# Swapping residues in a minibinder against a Chitinophagaceae adhesin domain protein

The target is a cleaved adhesin domain-containing protein from a Chitinophagaceae bacterium.

Target sequence: MQKYMLLYFFLIVSTYCSAQGKYAGTKKGLIGTTYLDSKNIPGLEGWEFQSGSVISPLDDPEMIIADVFRGGSTWICFFSIKEDTALDSQRIIDVLEVKNVMKGWQLYTTSCRHNRVENVEIIALVKWSPTQEFLKPAKQAWRFNRDKRRFEIISVKGVYCINEGLD

Starting binder: MSFLAYAAASLDDGSSREALRRAAELRRNNPRLRHYRPERAVSFTYGGVEYVFALYVSRRGRTTKTYAFRADTGNAIYYR

The two are predicted to dock like this:
């Protein structure tokens, strides 16, 4: 018991302290709430919907959703679920909050890769460009851990995103 | 069969001109689709509700997006 209290306590504390978007105050108010569409989320009045995607496999009856919002220099990504029986509503399971995002930087989901392999679970803070096909390097990176139903910090090494719409 | 599996199977069975026209209309209300055009689309009923399921492609076809809309509201309930 002691050995993993010590090791996993350090890992848990490090994750908690280093994850800007996991600050408990804002997350506590949102986790467990349900929303019907991306424009009308209680507690996020005036925030702009930026992007969203279902990240679960096609044949999974539980749809897992990443929805991204921006409020000034703060960006939020929801890890949400919906079920086949309630397709027009989502329930927030975890919240990633990224504060003090510089102008020109964006929180990207679903179009990101690690070492040339697409991974829909990756969320990355990247600088947008009107001309670059690949947005790299990532300044910060996370993944949805679908088994644990939470965001986790990952290394930025090898992480980049596709600049959608430049085709 | 789950919603997404049913939607994908319906689209594999065939695309329709009416669904494509509807997908083009629906894309106008979605900023992430502004640089995309519908390539394949189908309408279907699931649980008594009508949906439009559409594959959108970028101008050169290098990236794709897949959306399911509830037909009566135009709300996107699946987007990837």
């Amino acid at each position: 018991m002691q050995k993993y209290m010590l090791l996993y306590f350090f890992l848990i504390v490090s994750t908690y302290c280093s994850a800007q978007g996991k600050y408990a105050g804002t997350k506590k108010g949102l986790i467990g709430t349900t929303y019907l569409d991306s424009k009308n989320i209680p507690g996020l009045e005036g925030w702009e919907f930026q992007s969203g995607s279902v990240i679960s496999p096609l044949d999974d009856p539980e749809m897992i959703i990443a929805d991204v919002f921006r409020g000034g220099s703060t960006w939020i990504c929801f890890f949400s679920i919906k079920e086949d029986t309630a397709l027009d509503s989502q329930r927030i399971i975890d919240v990633l909050e990224v504060k003090n995002v510089m102008k020109g930087w964006q929180l990207y989901t679903t179009s990101c890769r690690h070492n040339r392999v697409e991974n829909v679970e990756i969320i990355a803070l990247v600088k947008w460009s009107p001309t670059q096909e690949f947005l790299k390097p990532a300044k910060q990176a996370w993944r949805f851990n679908r088994d644990k139903r939470r965001f986790e910090i990952i290394s930025v090494k090898g992480v980049y995103c596709i600049n959608e719409g430049l085709d | 069969m789950s919603f997404l599996a049913y939607a994908a199977a319906s689209l594999d069975d065939g695309s329709s001109r009416e669904a494509l026209r509807r997908a083009a209309e629906l894309r106008r209300n979605n900023p992430r689709l502004r640089h995309y055009r519908p390539e394949r689309a189908v309408s279907f009923t699931y649980g008594g509700v009508e949906y439009v399921f559409a594959l959108y492609v970028s101008r050169r076809g290098r990236t794709t997006k897949t959306y399911a809309f509830r037909a009566d509201t135009g709300n996107a309930i699946y987007y990837r």

Nothing here is measured: every structure and every effect on binding is a computed prediction.

## The binder's fourth strand and its 58–63 loop

The mutant with R60Y, R70H and Y79D is predicted to bind far worse than the starting design. Originally, binder R60 holds target D167, and R70 forms a salt bridge with target D88. Binder Y79 lies against target G52, S53 and I65 and hydrogen bonds to S53, V54 and D67. The mutant has no reliable pose to inspect, but trading that ring for a negative charge near target D67 is one plausible problem.

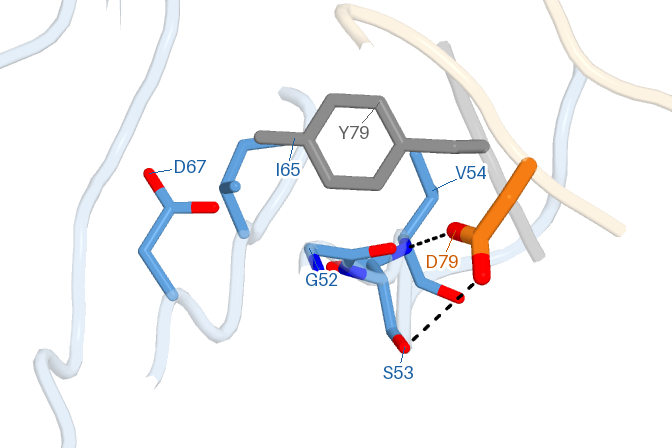
Y79D near target G52, S53, V54, I65 and D67, with the old side chain gray, the new one orange and target residues blue. Each close-up shows one of several predicted models, with close polar atoms joined by dashes; the description keeps to bonds found in a majority of the models.

Next comes T63I, and the predicted effect is negligible. The binder's threonine only grazes target D167, whereas isoleucine rests against I162, E164 and D167. Binder I77 meanwhile loses touch with target L87, which may offset the gain. The starting design remains the running best.

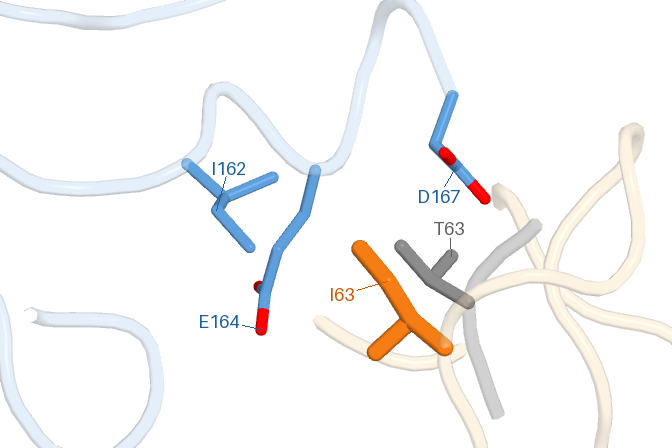
T63I beside target I162, E164 and D167.

Putting L4E, R62L and Y79N into the binder weakens predicted binding, and no trustworthy pose emerges. L4 normally sits against target L58 and M63, a greasy spot unlikely to welcome glutamate. R62L removes a positive charge beside target D167, and Y79N again removes the ring. Any of these could be responsible.

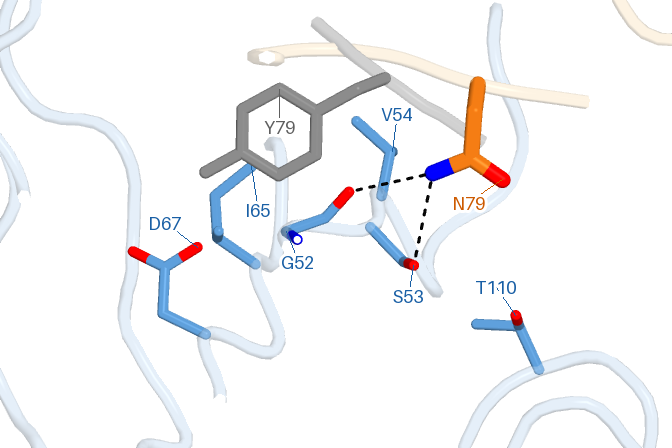
Y79N near target G52, S53, V54, I65 and D67.

After M1Q, F3W, T63S and I77L, the binder is expected to bind about as before, though in a shifted pose. Binder F3 and I77 both lean on target L87, but W3 only brushes T85 and L77 moves to D88. Q1 and S63 make glancing contacts. New contacts from binder R32 and R34 to target Y108, T109 and W128 may compensate. None of these swaps is kept.

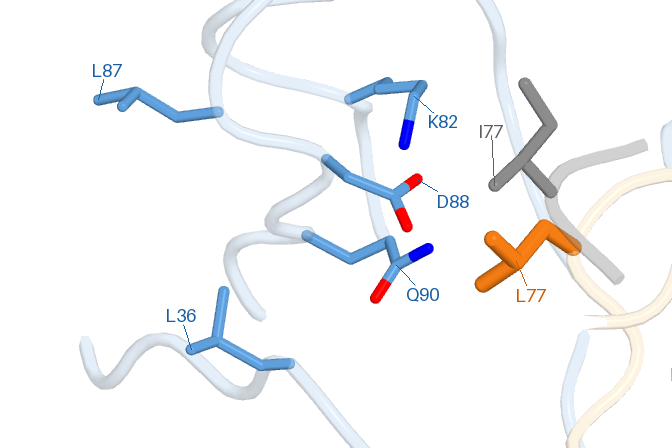
I77L among target L36, K82, L87, D88 and Q90.

## The binder's N-terminus and the loops along the interface

The computed verdict on S2T is improved binding. The binder's serine simply rests on target P61. Threonine keeps that contact, adds D59 and hydrogen bonds to the backbone of target L58, while binder F3 gains contact with target M63. The extra methyl group may help seat the start of the first helix. This becomes the running best.

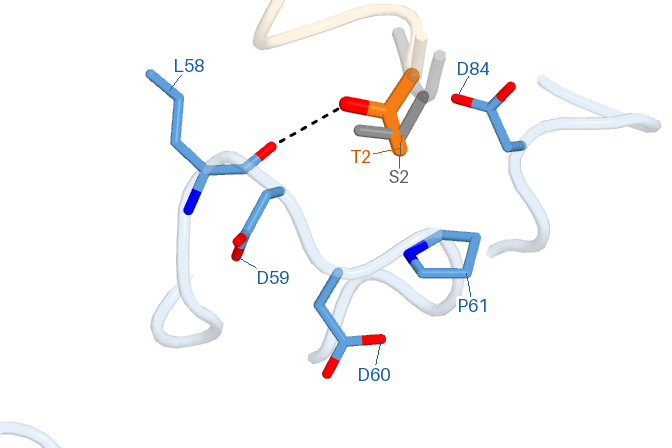
S2T beside target L58, D59, D60 and P61.

The mutant adding R32Q, G47R, S58T and N75Q is predicted to bind better still. Binder R32 lies on target F49 in the running best, whereas Q32 sits on S51 and hydrogen bonds to the G52 backbone. Q75 reaches the backbone of target L36 and D88, R47 skims D84 and T85, and T58 holds D167 as serine did.

Binder R62 also gains a salt bridge to target E133, although T2 loses its L58 and D59 contacts. The new polar contacts plausibly add up, and all four swaps carry forward.

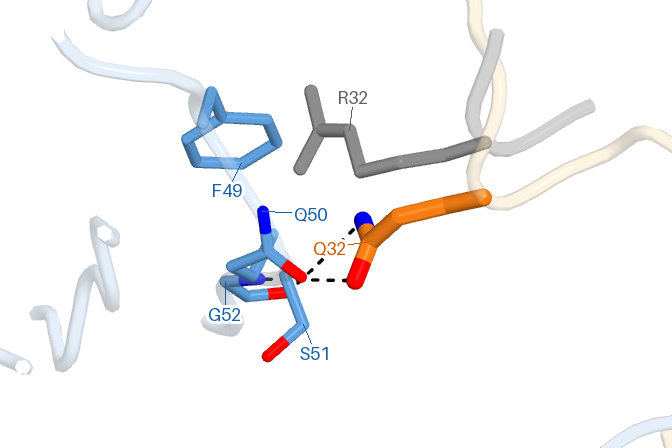
R32Q beside target F49, Q50, S51 and G52.

Testing the reversal T58S gives a verdict of no predicted consequence. Either binder side chain offers a hydroxyl to target D167, so the methyl group appears dispensable. The salt bridge from binder R62 to target E133 disappears at no evident cost. The running best keeps T58.

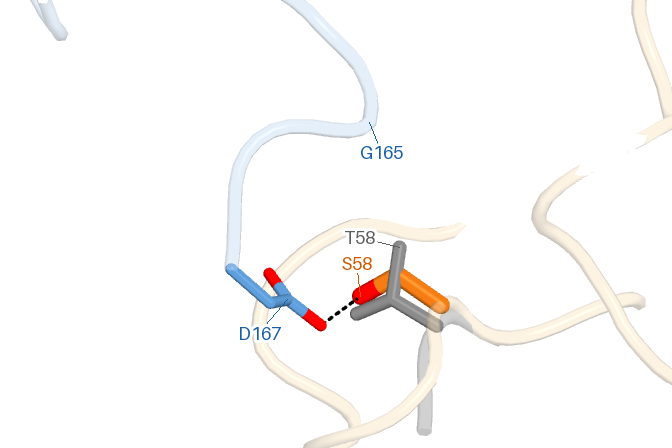
T58S beside target G165 and D167.

Together, N29L, R60I and R80N weaken predicted binding. Binder L29 preserves a backbone hydrogen bond to target K39, but I60 loses the one to D167. Binder R80 reaches the backbone of target V54 and S56, which the shorter asparagine fails to do. Q32 also lets go of target S51 and G52. These losses probably outweigh the contacts regained around binder T2.

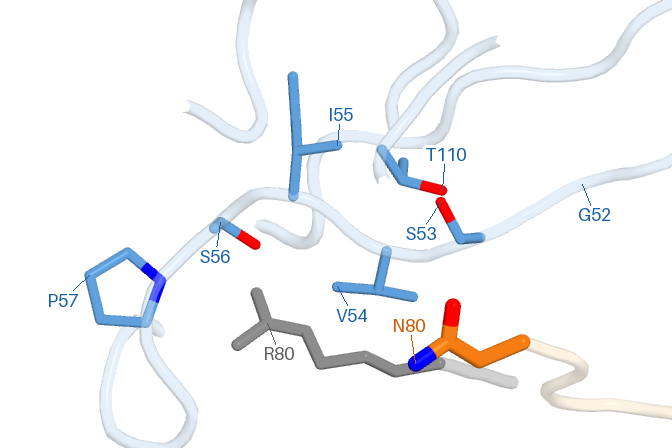
R80N near target G52, S53, V54 and S56.

After T2R, A5L and T63Y, the binder is predicted to bind more tightly. Binder T63 hardly reaches the target, but tyrosine spreads over I162, E164 and D167 and hydrogen bonds to E133. At the N-terminus, position 2 trades target P61 for a backbone hydrogen bond to D84, and L5 settles on D59. Binder M1 now pairs its backbone with that of target L58 and D60 and lies against M63.

Either region could supply the gain, and all three swaps enter the running best.

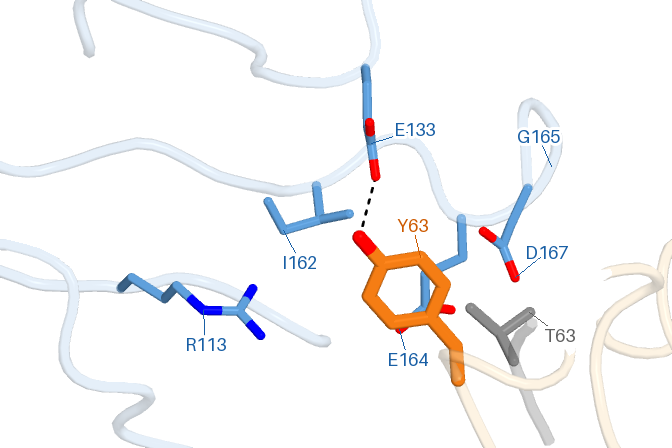
T63Y among target E133, I162, E164 and D167.

## The first helix and position 63

The verdict on F3L, N29D and Y51F is reduced predicted binding. Binder L3 still touches target L87 but lacks F3's backbone hydrogen bond to D84. D29 and F51 make only marginal contact. Binder M1 loses its pairing with target L58 and D60, suggesting that the phenylalanine helps position the N-terminus, though the other swaps may contribute.

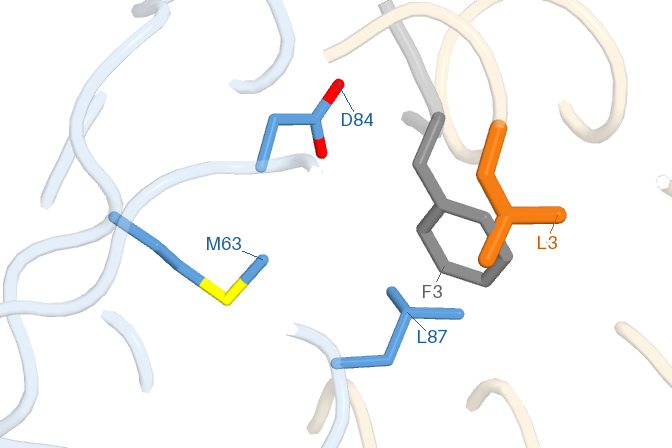
F3L near target M63, D84 and L87.

The Y63F variant is predicted to bind about as well as the running best. Removing the binder's hydroxyl removes the hydrogen bond to target E133, but the ring still covers I162, E164 and D167. That bond therefore seems to add little. Y63 stays.

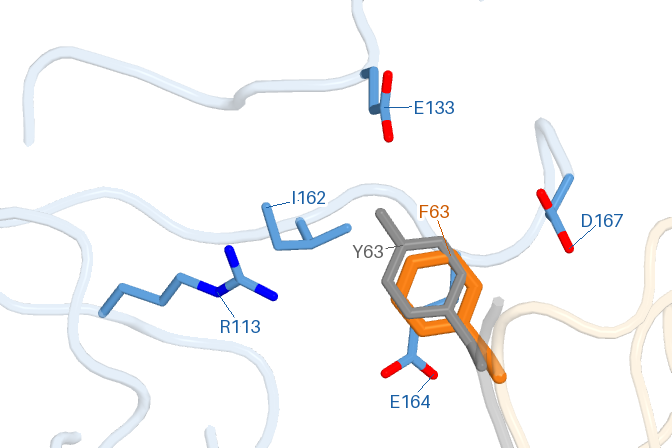
Y63F among target E133, I162, E164 and D167.

Evaluated together, R2T, A68I and I77V come out as detrimental to predicted binding. Binder V77 keeps isoleucine's contacts with target K82 and L87, and position 68 has no stable target contact either way. T2 returns to target P61 and gives up the bond to D84, while M1's backbone pairing disappears. Threonine improved on serine earlier, but arginine may better suit the present arrangement along this acidic surface.

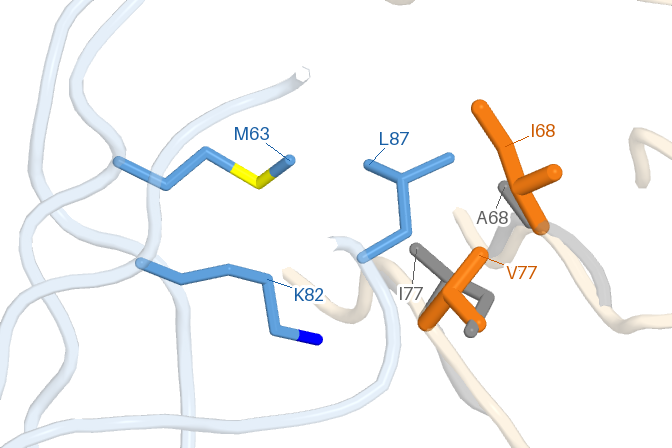
I77V and A68I, with target M63, K82 and L87.

Introducing F3L, A9E and T66L weakens the binder's modelled hold. This time L3 keeps no lasting contact with target D84 or L87, and binder M1 again comes away from L58, D60 and E83. Positions 9 and 66 make no stable target contact before or after. F3L is common to two setbacks, which casts suspicion on it without isolating it.

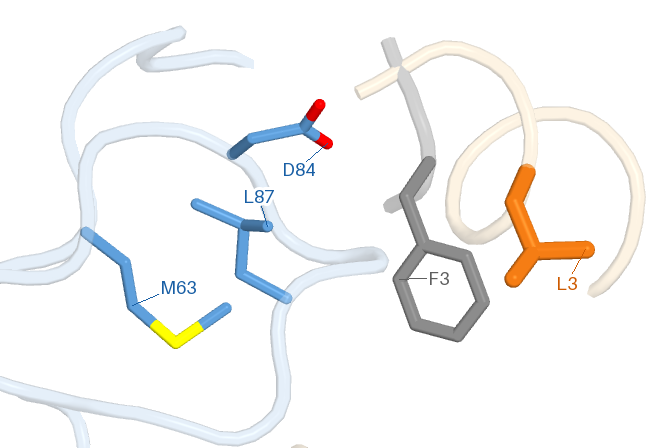
F3L, from this mutant, near target M63, D84 and L87.

After L4H, Y36T and G61Y, the binder is expected to bind much more loosely, and its pose moves. Binder H4 hydrogen bonds to the backbone of target L58 but abandons M63. T36 loses tyrosine's hydrogen bond to target E164. Y61 leans on target E133 and L166 in place of glycine's backbone bond to D167, perhaps because the loop needs glycine's flexibility. M1's pairing is lost too.

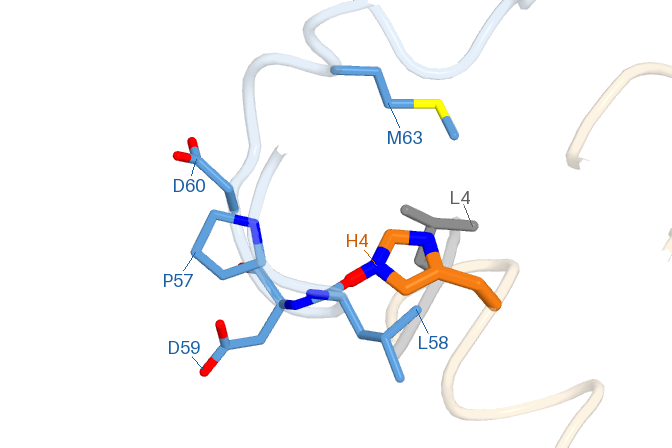
L4H beside target P57, L58, D59, D60 and M63.

The computed verdict on F3Q, Q32A and Y63A is greatly reduced binding. Binder Q3 loses target D84 and L87, and A32 gives up S51 and G52. A63 makes a backbone bond to target D167 but cannot cover I162 and E164 as the ring does. M1's pairing also goes. Stripping three separate patches at once probably explains the size of the drop.

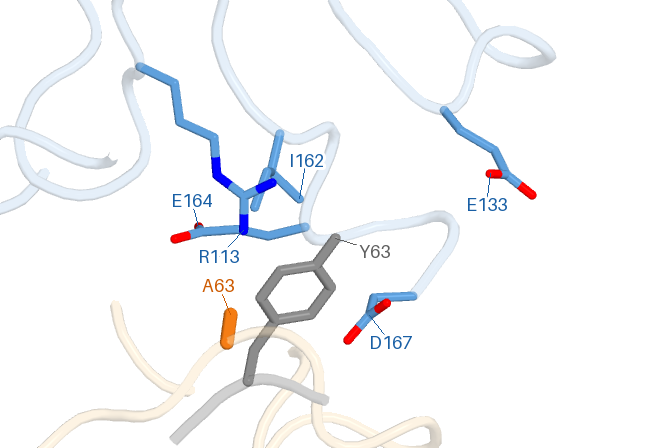
Y63A among target E133, I162, E164 and D167.

## Around the target's acidic C-terminus

The mutant with R60Y, R62Q, K65R and A76G is predicted to bind far worse. Binder R65 preserves lysine's salt bridge to target E164, and G76 loses only a faint touch on K82. But Y60 gives up its backbone bond to target D167, Q62 forfeits salt bridges to E133 and D167, and binder T58 detaches from D167 too. Removing two positive charges beside these carboxylates seems the likeliest cause.

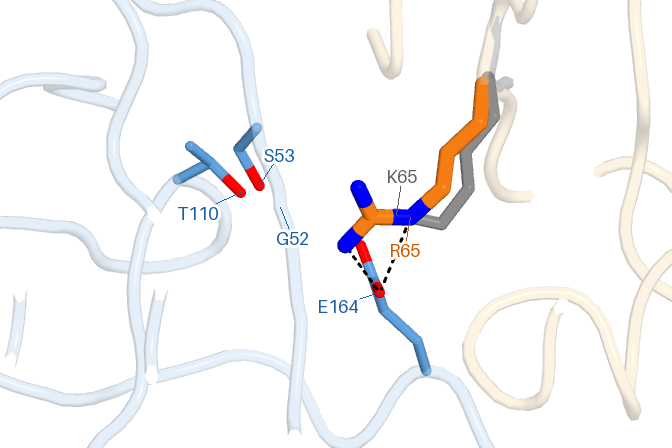
K65R with target G52, S53, T110 and E164.

## What this target wants from a binder

The overall best design carries S2R, A5L, R32Q, G47R, S58T, T63Y and N75Q. It has a confidently modelled interface and is predicted to bind far better than the start.

Final binder: MRFLLYAAASLDDGSSREALRRAAELRRNNPQLRHYRPERAVSFTYRGVEYVFALYVTRRGRYTKTYAFRADTGQAIYYR

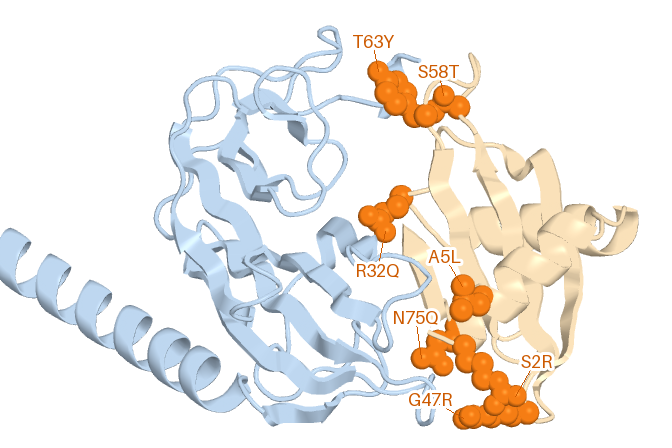
The whole final complex, with the target pale blue, the binder pale orange and side chains that differ from the start as orange spheres.

The predictions favor a binder N-terminus fitted between the target's L58–M63 and K82–L87 stretches. Binder M1 pairs backbone to backbone, R2 and F3 offer backbone bonds to target D84, and the hydrophobic F3 and L4 cover target L87, L58 and M63. Binder Y46 and R47 add polar contacts to D84.

At the target's acidic C-terminus, they favor arginines at binder positions 60 and 62, glycine at 61, a positive charge at 65 and Y36 reaching target E164. Position 58 accepts serine or threonine, and position 63 does equally well with tyrosine or phenylalanine.

Along the target's S51–S56 stretch, they favor binder Y79's ring and backbone pairing, flanked by Y78 and R80, with long polar side chains at 80 and 32 to reach the target backbone.

The changes to avoid are small polar residues at binder position 79, polar ones at 4, smaller side chains at 3 and loss of the loop's arginines. Each was tried only alongside other swaps, so these warnings are inferences from how the combinations fare.